Biochemist: The site offers exposed hydrophobic side chains on β-strands, with acidic and basic groups scattered around them. How does a binder cover the greasy part while accommodating the charges?

Structural biologist: That is the problem posed by this type III secretion system chaperone from Hydrogenophaga. Every structure and outcome here is computed, and none rests on a binding measurement.

Biochemist: The target sequence, possibly one domain of the protein, is: MDADIIEDCLQRAAELSTVWAVVREQNEDGDAWIVVLEDESLLDVEHDPESGRLVLRTKLGQITQADTRAVFNDLLVRCASAFELPRIGMGPEHRYELLASWPIDPMQIDGLTALLNRVTTQARAWRDIVARPLNLDGSPLTCAQPLDTLALKA

The starting design, a 90-residue minibinder, is: MNKKKKFMIFIIKVIEDYEDEDDEELKEAISPIKEELGKSGFSPEELLEELKNADDDDDLSDDMMDIFESLMDPFPQLLRFLSRNYRFRR

Modelled complex:
């Protein structure tokens, strides 16, 4: 898939108010973009030519305190039994990341638009939880109220 | 409204927030952007004033659009640095 065609898909899908810019990365193998969201966070977008997909990644934050991290990991597992979650992983140095993908189809731009909207909303919600997985009284958050909204679900 | 305006304001603020930072990788990421801004003849303060005084719903002026386009080459290095370095996130 030609990177210029993919960029056109991204630029057209990103006509949303929540996307400030789509910037193409210049690199030697480079079919990659950075999407700047309205909350000033960044969404990394890469073309995977073998699967024919765009892979979207955005960082949710780091939890360095082991006790706090255990609370967050337990919350993730409990929420997964309650509703469908977006793909959330923990990388090196306990850095959490939200992942999504889109099968590249220039005839289905509305699908990419919907995905960008969903990832923006989901990432914002999960960043807040990564930043503070405990209530003010020190008890763990639950996947019920007030955490649970459409924003947390896939 | 004008998303390019908001993006330019964001980048200028990042440059201002971190221009005194001692990080070599950050300096390398910012330097090309400062070089292109220097060629434009506008100071960061002048650019912010121009961008903030324009109607939020209007497109960028021709001068501001020319600056935006000249920055598209150096922006990715800065954005990649910001994406990889949590300590510089706002």
């Amino acid at each position: 898939m030609d990177a210029d065609i993919i960029e056109d898909c991204l630029q057209r899908a990103a006509e949303l108010s929540t996307v400030w810019a789509v910037v193409r990365e210049q690199n030697e193998d480079g079919d990659a973009w950075i999407v700047v969201l309205e909350d000033e966070s960044l969404l990394d977008v890469e073309h995977d030519p073998e699967s024919g997909r765009l892979v979207l990644r955005t960082k949710l934050g780091q939890i360095t305190q082991a006790d706090t991290r255990a609370v967050f990991n337990d919350l993730l597992v409990r929420c997964a039994s309650a509703f469908e979650l977006p793909r959330i992983g923990m990388g090196p140095e306990h850095r959490y990341e939200l992942l999504a993908s889109w099968p590249i189809d220039p005839m289905q731009i509305d699908g990419l638009t919907a995905l960008l909207n969903r990832v923006t909303t989901q990432a914002r919600a999960w960043r807040d939880i990564v930043a503070r997985p405990l209530n003010l009284d020190g008890s763990p958050l639950t996947c019920a109220q007030p955490l649970d909204t459409l924003a947390l679900k896939a | 409204m004008n998303k390019k305006k908001k993006f330019m304001i964001f980048i200028i603020k990042v440059i201002e927030d971190y221009e005194d930072e001692d990080d070599e990788e950050l300096k390398e990421a910012i330097s090309p952007i400062k070089e292109e801004l220097g060629k434009s003849g506008f100071s960061p303060e002048e650019l912010l004033e121009e961008l903030k005084n324009a109607d939020d719903d209007d497109d960028l002026s021709d001068d501001m659009m020319d600056i935006f386009e000249s920055l598209m080459d150096p922006f990715p290095q800065l954005l990649r640095f910001l994406s990889r370095n949590y300590r510089f996130r706002r």

How do they meet?

Structural biologist: Binder helix 1 lies against target W20, A21 and V36. Helix 4 covers target V23 and I34, and the binder's tail reaches target K59 and R95.

Biochemist: Take D73→Q, in binder helix 4.

Structural biologist: It is predicted to be tolerated, with no real change in rank. The aspartate only grazes target Q26, and glutamine finds no lasting partner, so little seems to be at stake. The starting design stays.

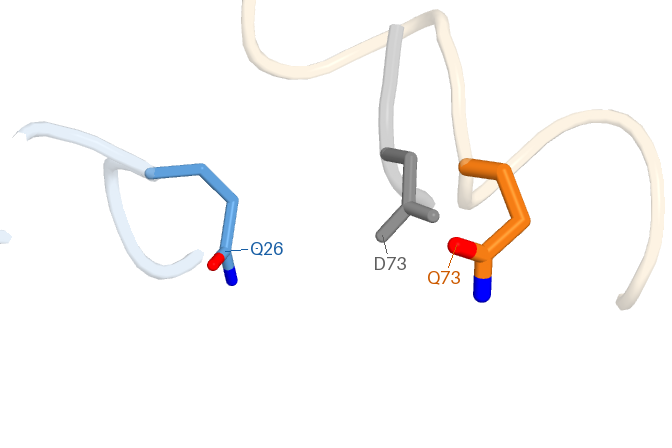
D73→Q near target Q26, with the old side chain gray, the new one orange and target residues blue. In every panel, a dashed line is a polar contact in that particular model; a bond that most other predictions lack is treated as absent in the text.

Biochemist: What about R89→E, in the binder's tail?

Structural biologist: The candidate ranks about the same and is not kept. Arginine sits near the like charge of target R127, whereas glutamate has no steady contact. Binder R84 gains salt bridges to target D44 and E46, yet the apparently better electrostatics bring no net benefit.

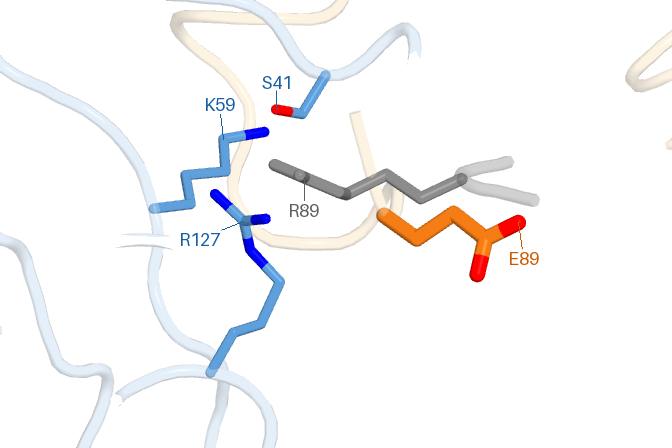
R89→E with target S41, K59 and R127.

Biochemist: And K6→V, in helix 1?

Structural biologist: That is predicted to be severely damaging. Lysine packs against target W20, and with valine the complex has no reliable arrangement. Lysine's long methylene chain can lie along an indole ring, while valine probably lacks the reach and also suits a helix less well.

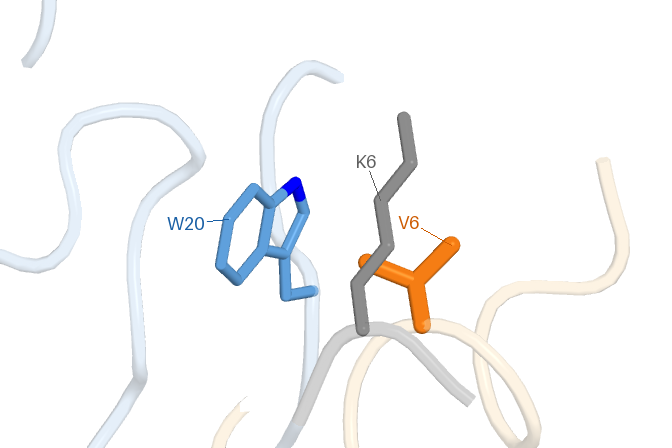
K6→V beside target W20.

Biochemist: How does R84→S, in helix 4, fare?

Structural biologist: The calculation is indifferent, so arginine stays. Either side chain merely brushes target K59, which suggests that this position contributes little in the starting design.

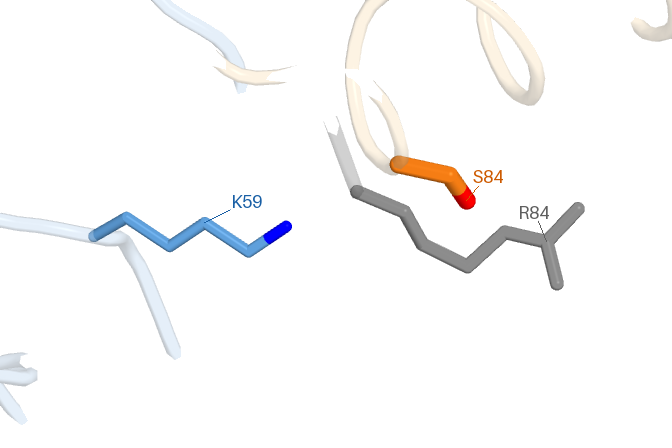
R84→S near target K59.

Biochemist: What does F10→L do in helix 1?

Structural biologist: It is strongly disfavored by the calculation. The phenylalanine rests against target W20, V36 and E40, and with leucine the binder cannot be placed with confidence. Hydrophobicity alone seems insufficient, and a broad, flat ring may be needed to span those residues.

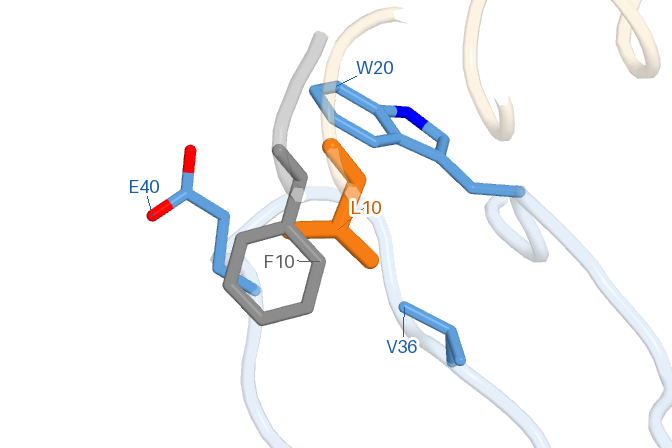
F10→L with target W20, V36 and E40.

Biochemist: Consider P76→R, in helix 4.

Structural biologist: This candidate ranks worse. Arginine keeps proline's packing on target V23 and adds a hydrogen bond to the backbone of target R24. However, binder L79 trades target I34 for L42. The bulky side chain may disturb how the helix sits, outweighing the new bond.

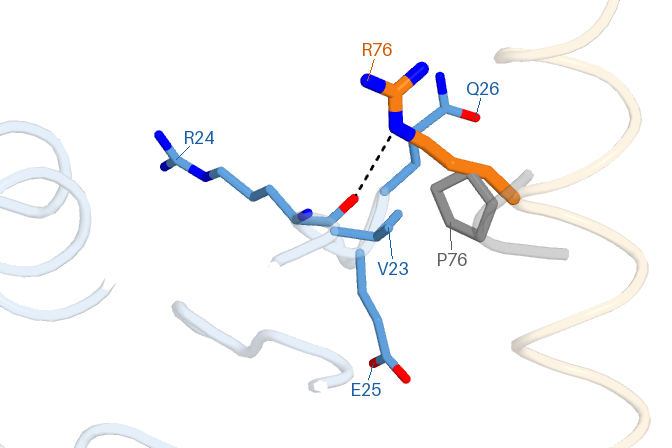
P76→R with target V23, R24, E25 and Q26.

Biochemist: And L82→F, further along that helix?

Structural biologist: It is predicted to bind far worse. Leucine makes only glancing contact with target L42, and phenylalanine leaves no dependable docking. Light contact need not mean spare room: the ring might crowd the interface or the binder's own core.

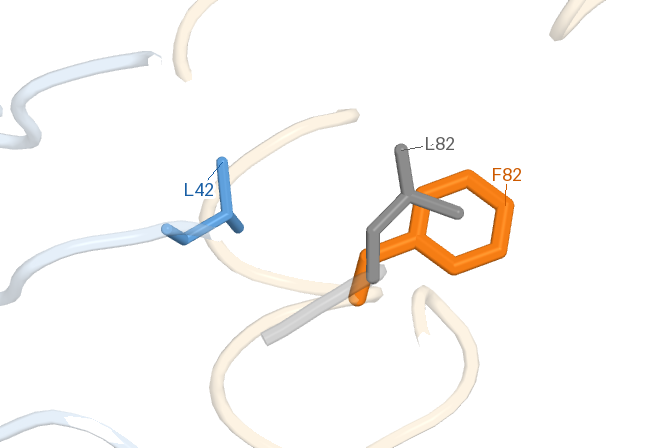
L82→F beside target L42.

Biochemist: What happens with D57→T, in a binder loop?

Structural biologist: The candidate ranks far better and becomes the best design so far. Neither residue has a steady target contact. Elsewhere, binder R84 and R90 gain salt bridges to target E25 and E40 respectively, and binder L79 exchanges target V36 for L42. The effect is presumably indirect, perhaps through loop shape or one less negative charge facing an acidic target, but local contacts don't explain it.

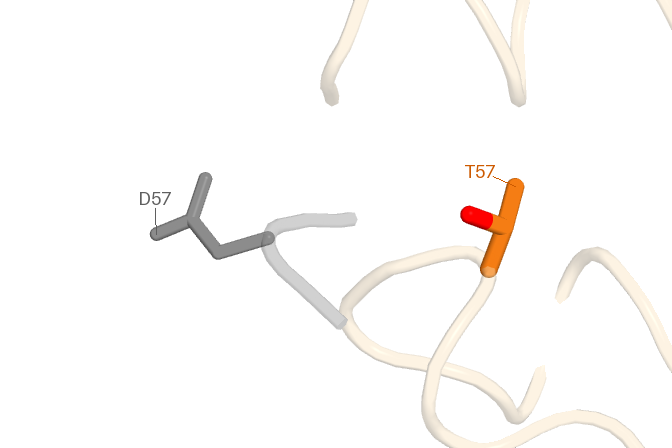
D57→T, with the old binder laid onto the new pose and no target residue close enough to draw.

Biochemist: With T57 carried forward, what about L79→I in helix 4?

Structural biologist: The calculation disfavors it heavily. Leucine packs on target V23, I34 and L42, while isoleucine touches V36 in place of L42. The binder shifts, and its F10 loses target V36 and its K13 loses a salt bridge to target E40. Branching nearer the backbone probably changes the fit enough to unsettle both helices.

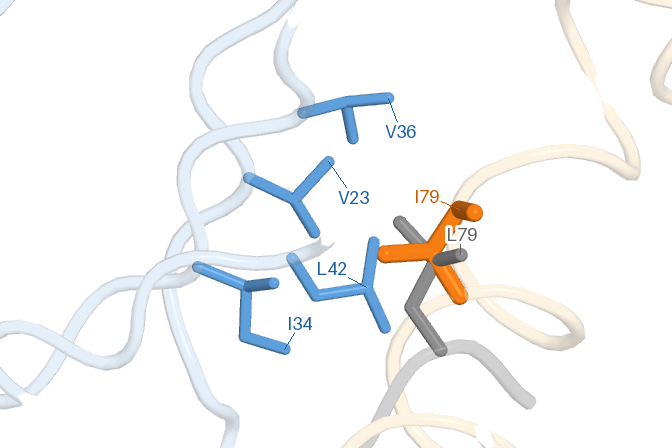
L79→I with target V23, I34, V36 and L42.

Biochemist: How about P76→A, in the same helix?

Structural biologist: It is predicted to be advantageous, and joins T57 in the best design so far. Proline packs on target V23, whereas alanine only skims V23, R24 and I34. Binder L79 also lets go of V23, but binder D73 now packs on target Q26, binder S83 hydrogen-bonds to target K59, and binder F88 reaches target L42. Taken with the arginine result, this suggests that a small, helix-friendly residue lets its neighbors settle.

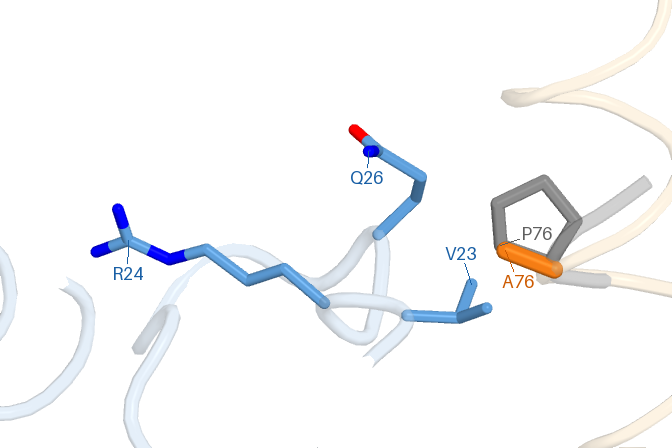
P76→A with target V23, R24 and Q26.

Biochemist: What of Y86→F, in the tail?

Structural biologist: Predicted binding is worse. Both rings pack on target K59 and R95, but binder K3 loses its hydrogen bond to the backbone of target E15, and binder S83 its backbone bond to K59. The hydroxyl may suit these charged surroundings, though the ring's own contacts don't account for the drop.

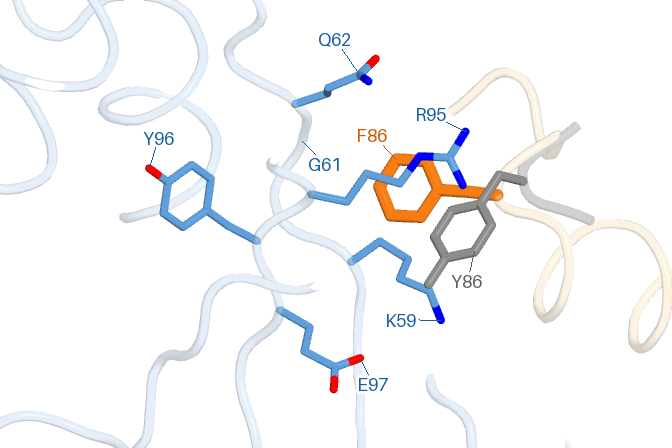
Y86→F with target K59, G61, Q62, R95, Y96 and E97.

Biochemist: And P32→G, in binder helix 2?

Structural biologist: That ranks worse than the best design so far. Neither residue engages the target, yet binder F88 loses its packing on target L42, and binder R90 its packing on target E40. Glycine may loosen the fold that presents those side chains.

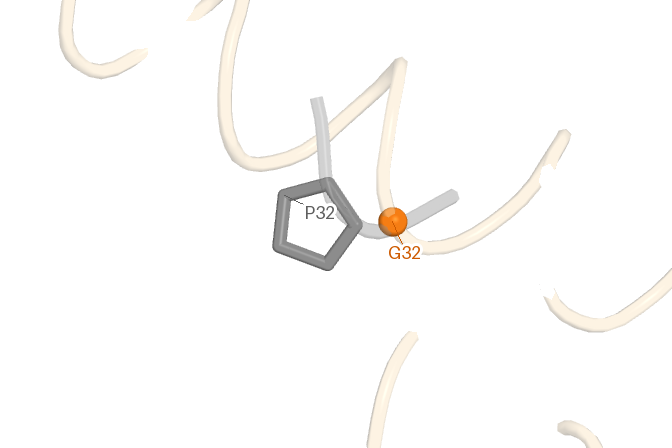
P32→G, with no target residue close enough to draw.

Biochemist: How does K3→Q, in helix 1, compare?

Structural biologist: The substitution is disfavored by the calculation. Lysine hydrogen-bonds to the backbone of target A14, E15, S17 and V19, where a helix ends in a loop. Glutamine still packs on target W20 but bonds to the backbone of L16 instead. An ammonium group probably suits the carbonyls exposed at a helix end better than a neutral amide does.

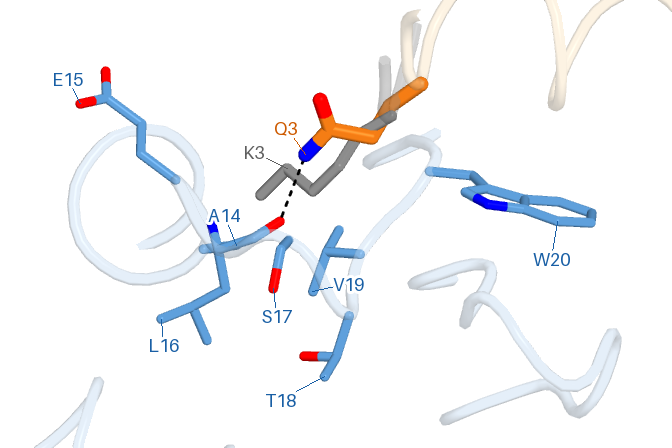
K3→Q with target A14, E15, L16, S17, T18, V19 and W20.

Biochemist: What about M72→E, in helix 4?

Structural biologist: The predicted damage is large. Methionine packs on target V23, while glutamate holds no steady contact, and binder S83 loses its hydrogen bond to target D44 and its backbone bond to K59. A carboxylate prefers water, so it is likely a poor cover for valine.

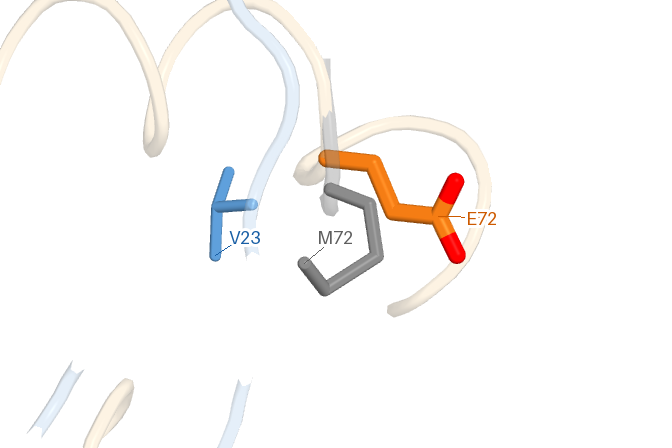
M72→E beside target V23.

Biochemist: And S83→E, also in helix 4?

Structural biologist: It ranks far worse. Serine hydrogen-bonds to both target D44 and K59. Glutamate gives up those bonds, packs on target L42 and brings its negative charge close to D44. Repulsion and extra bulk are the likely costs, since a small hydroxyl can donate to the acid and accept from the lysine.

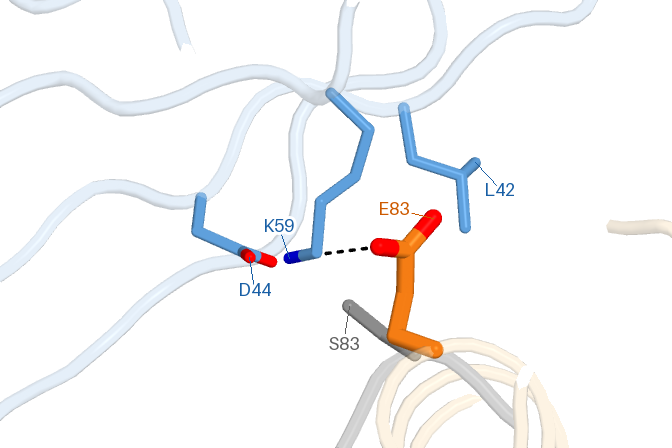
S83→E with target L42, D44 and K59.

Biochemist: What does S70→A do in that helix?

Structural biologist: It is predicted to be tolerated, without gain, so serine stays. Neither residue makes lasting contact with the target, and the hydroxyl appears dispensable.

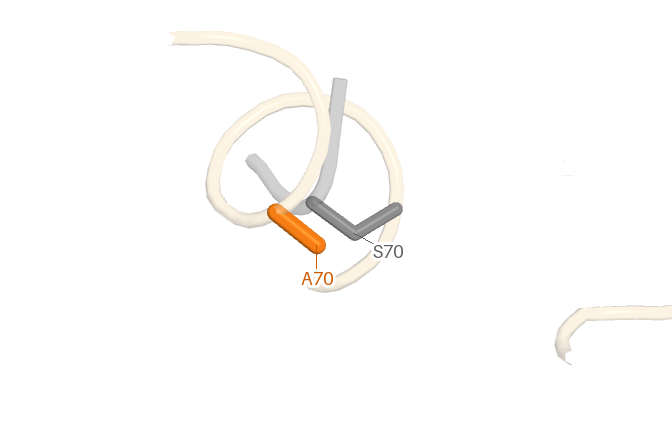
S70→A, with no target residue close enough to draw.

Biochemist: And R80→Y, in helix 4 as well?

Structural biologist: The rank is essentially unchanged, and arginine is retained. Arginine packs on target E25 and forms a salt bridge with it. Tyrosine keeps the packing, hydrogen-bonds to E25 and also rests on target I34. The added nonpolar contact may offset the lost charge pair.

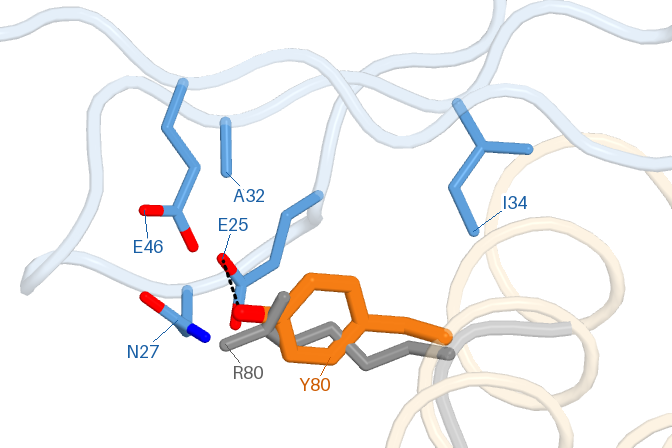
R80→Y with target E25, N27, A32, I34 and E46.

Biochemist: Which design comes out best overall?

Structural biologist: The one carrying D57→T + P76→A. It ranks far better than the start, and its interface is predicted with confidence. Its sequence is: MNKKKKFMIFIIKVIEDYEDEDDEELKEAISPIKEELGKSGFSPEELLEELKNADDTDDLSDDMMDIFESLMDPFAQLLRFLSRNYRFRR

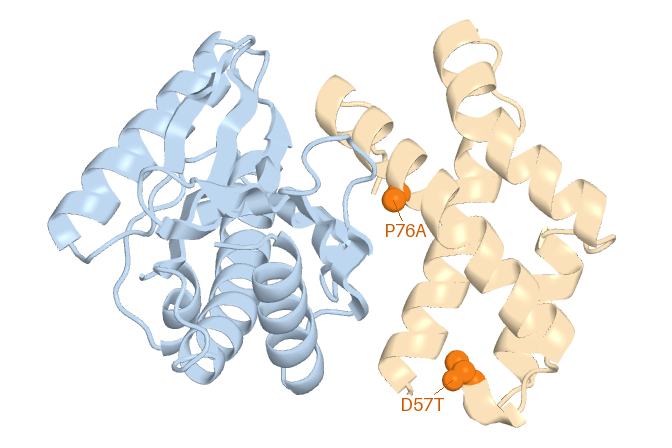
The final complex, with the target pale blue, the binder pale orange and the side chains that differ from the start as orange spheres.

Biochemist: So what does this target want from a binder?

Structural biologist: On binder helix 1, the predictions favor K3 for the backbone around target A14 to V19, the long chain of K6 against target W20, and an aromatic F10 across target W20 and V36. Binder F7 adds packing, and binder K13 and R90 pair with target E40, though none of these three is varied.

On helix 4, they favor nonpolar M72 over target V23, a small residue at 76, leucine at 79 over target I34 and L42, and leucine at 82. Binder S83 supplies a small hydroxyl between target D44 and K59. Position 80 accepts arginine or tyrosine beside target E25, and the tail prefers tyrosine at 86 against target K59 and R95.

Away from the interface, threonine is favored over aspartate at 57, and proline over glycine at 32. The predictions argue against acids facing target V23 or D44, extra bulk at binder 76 or 82, and reshaping the side chains at 6, 10 or 79, even when the replacement is hydrophobic.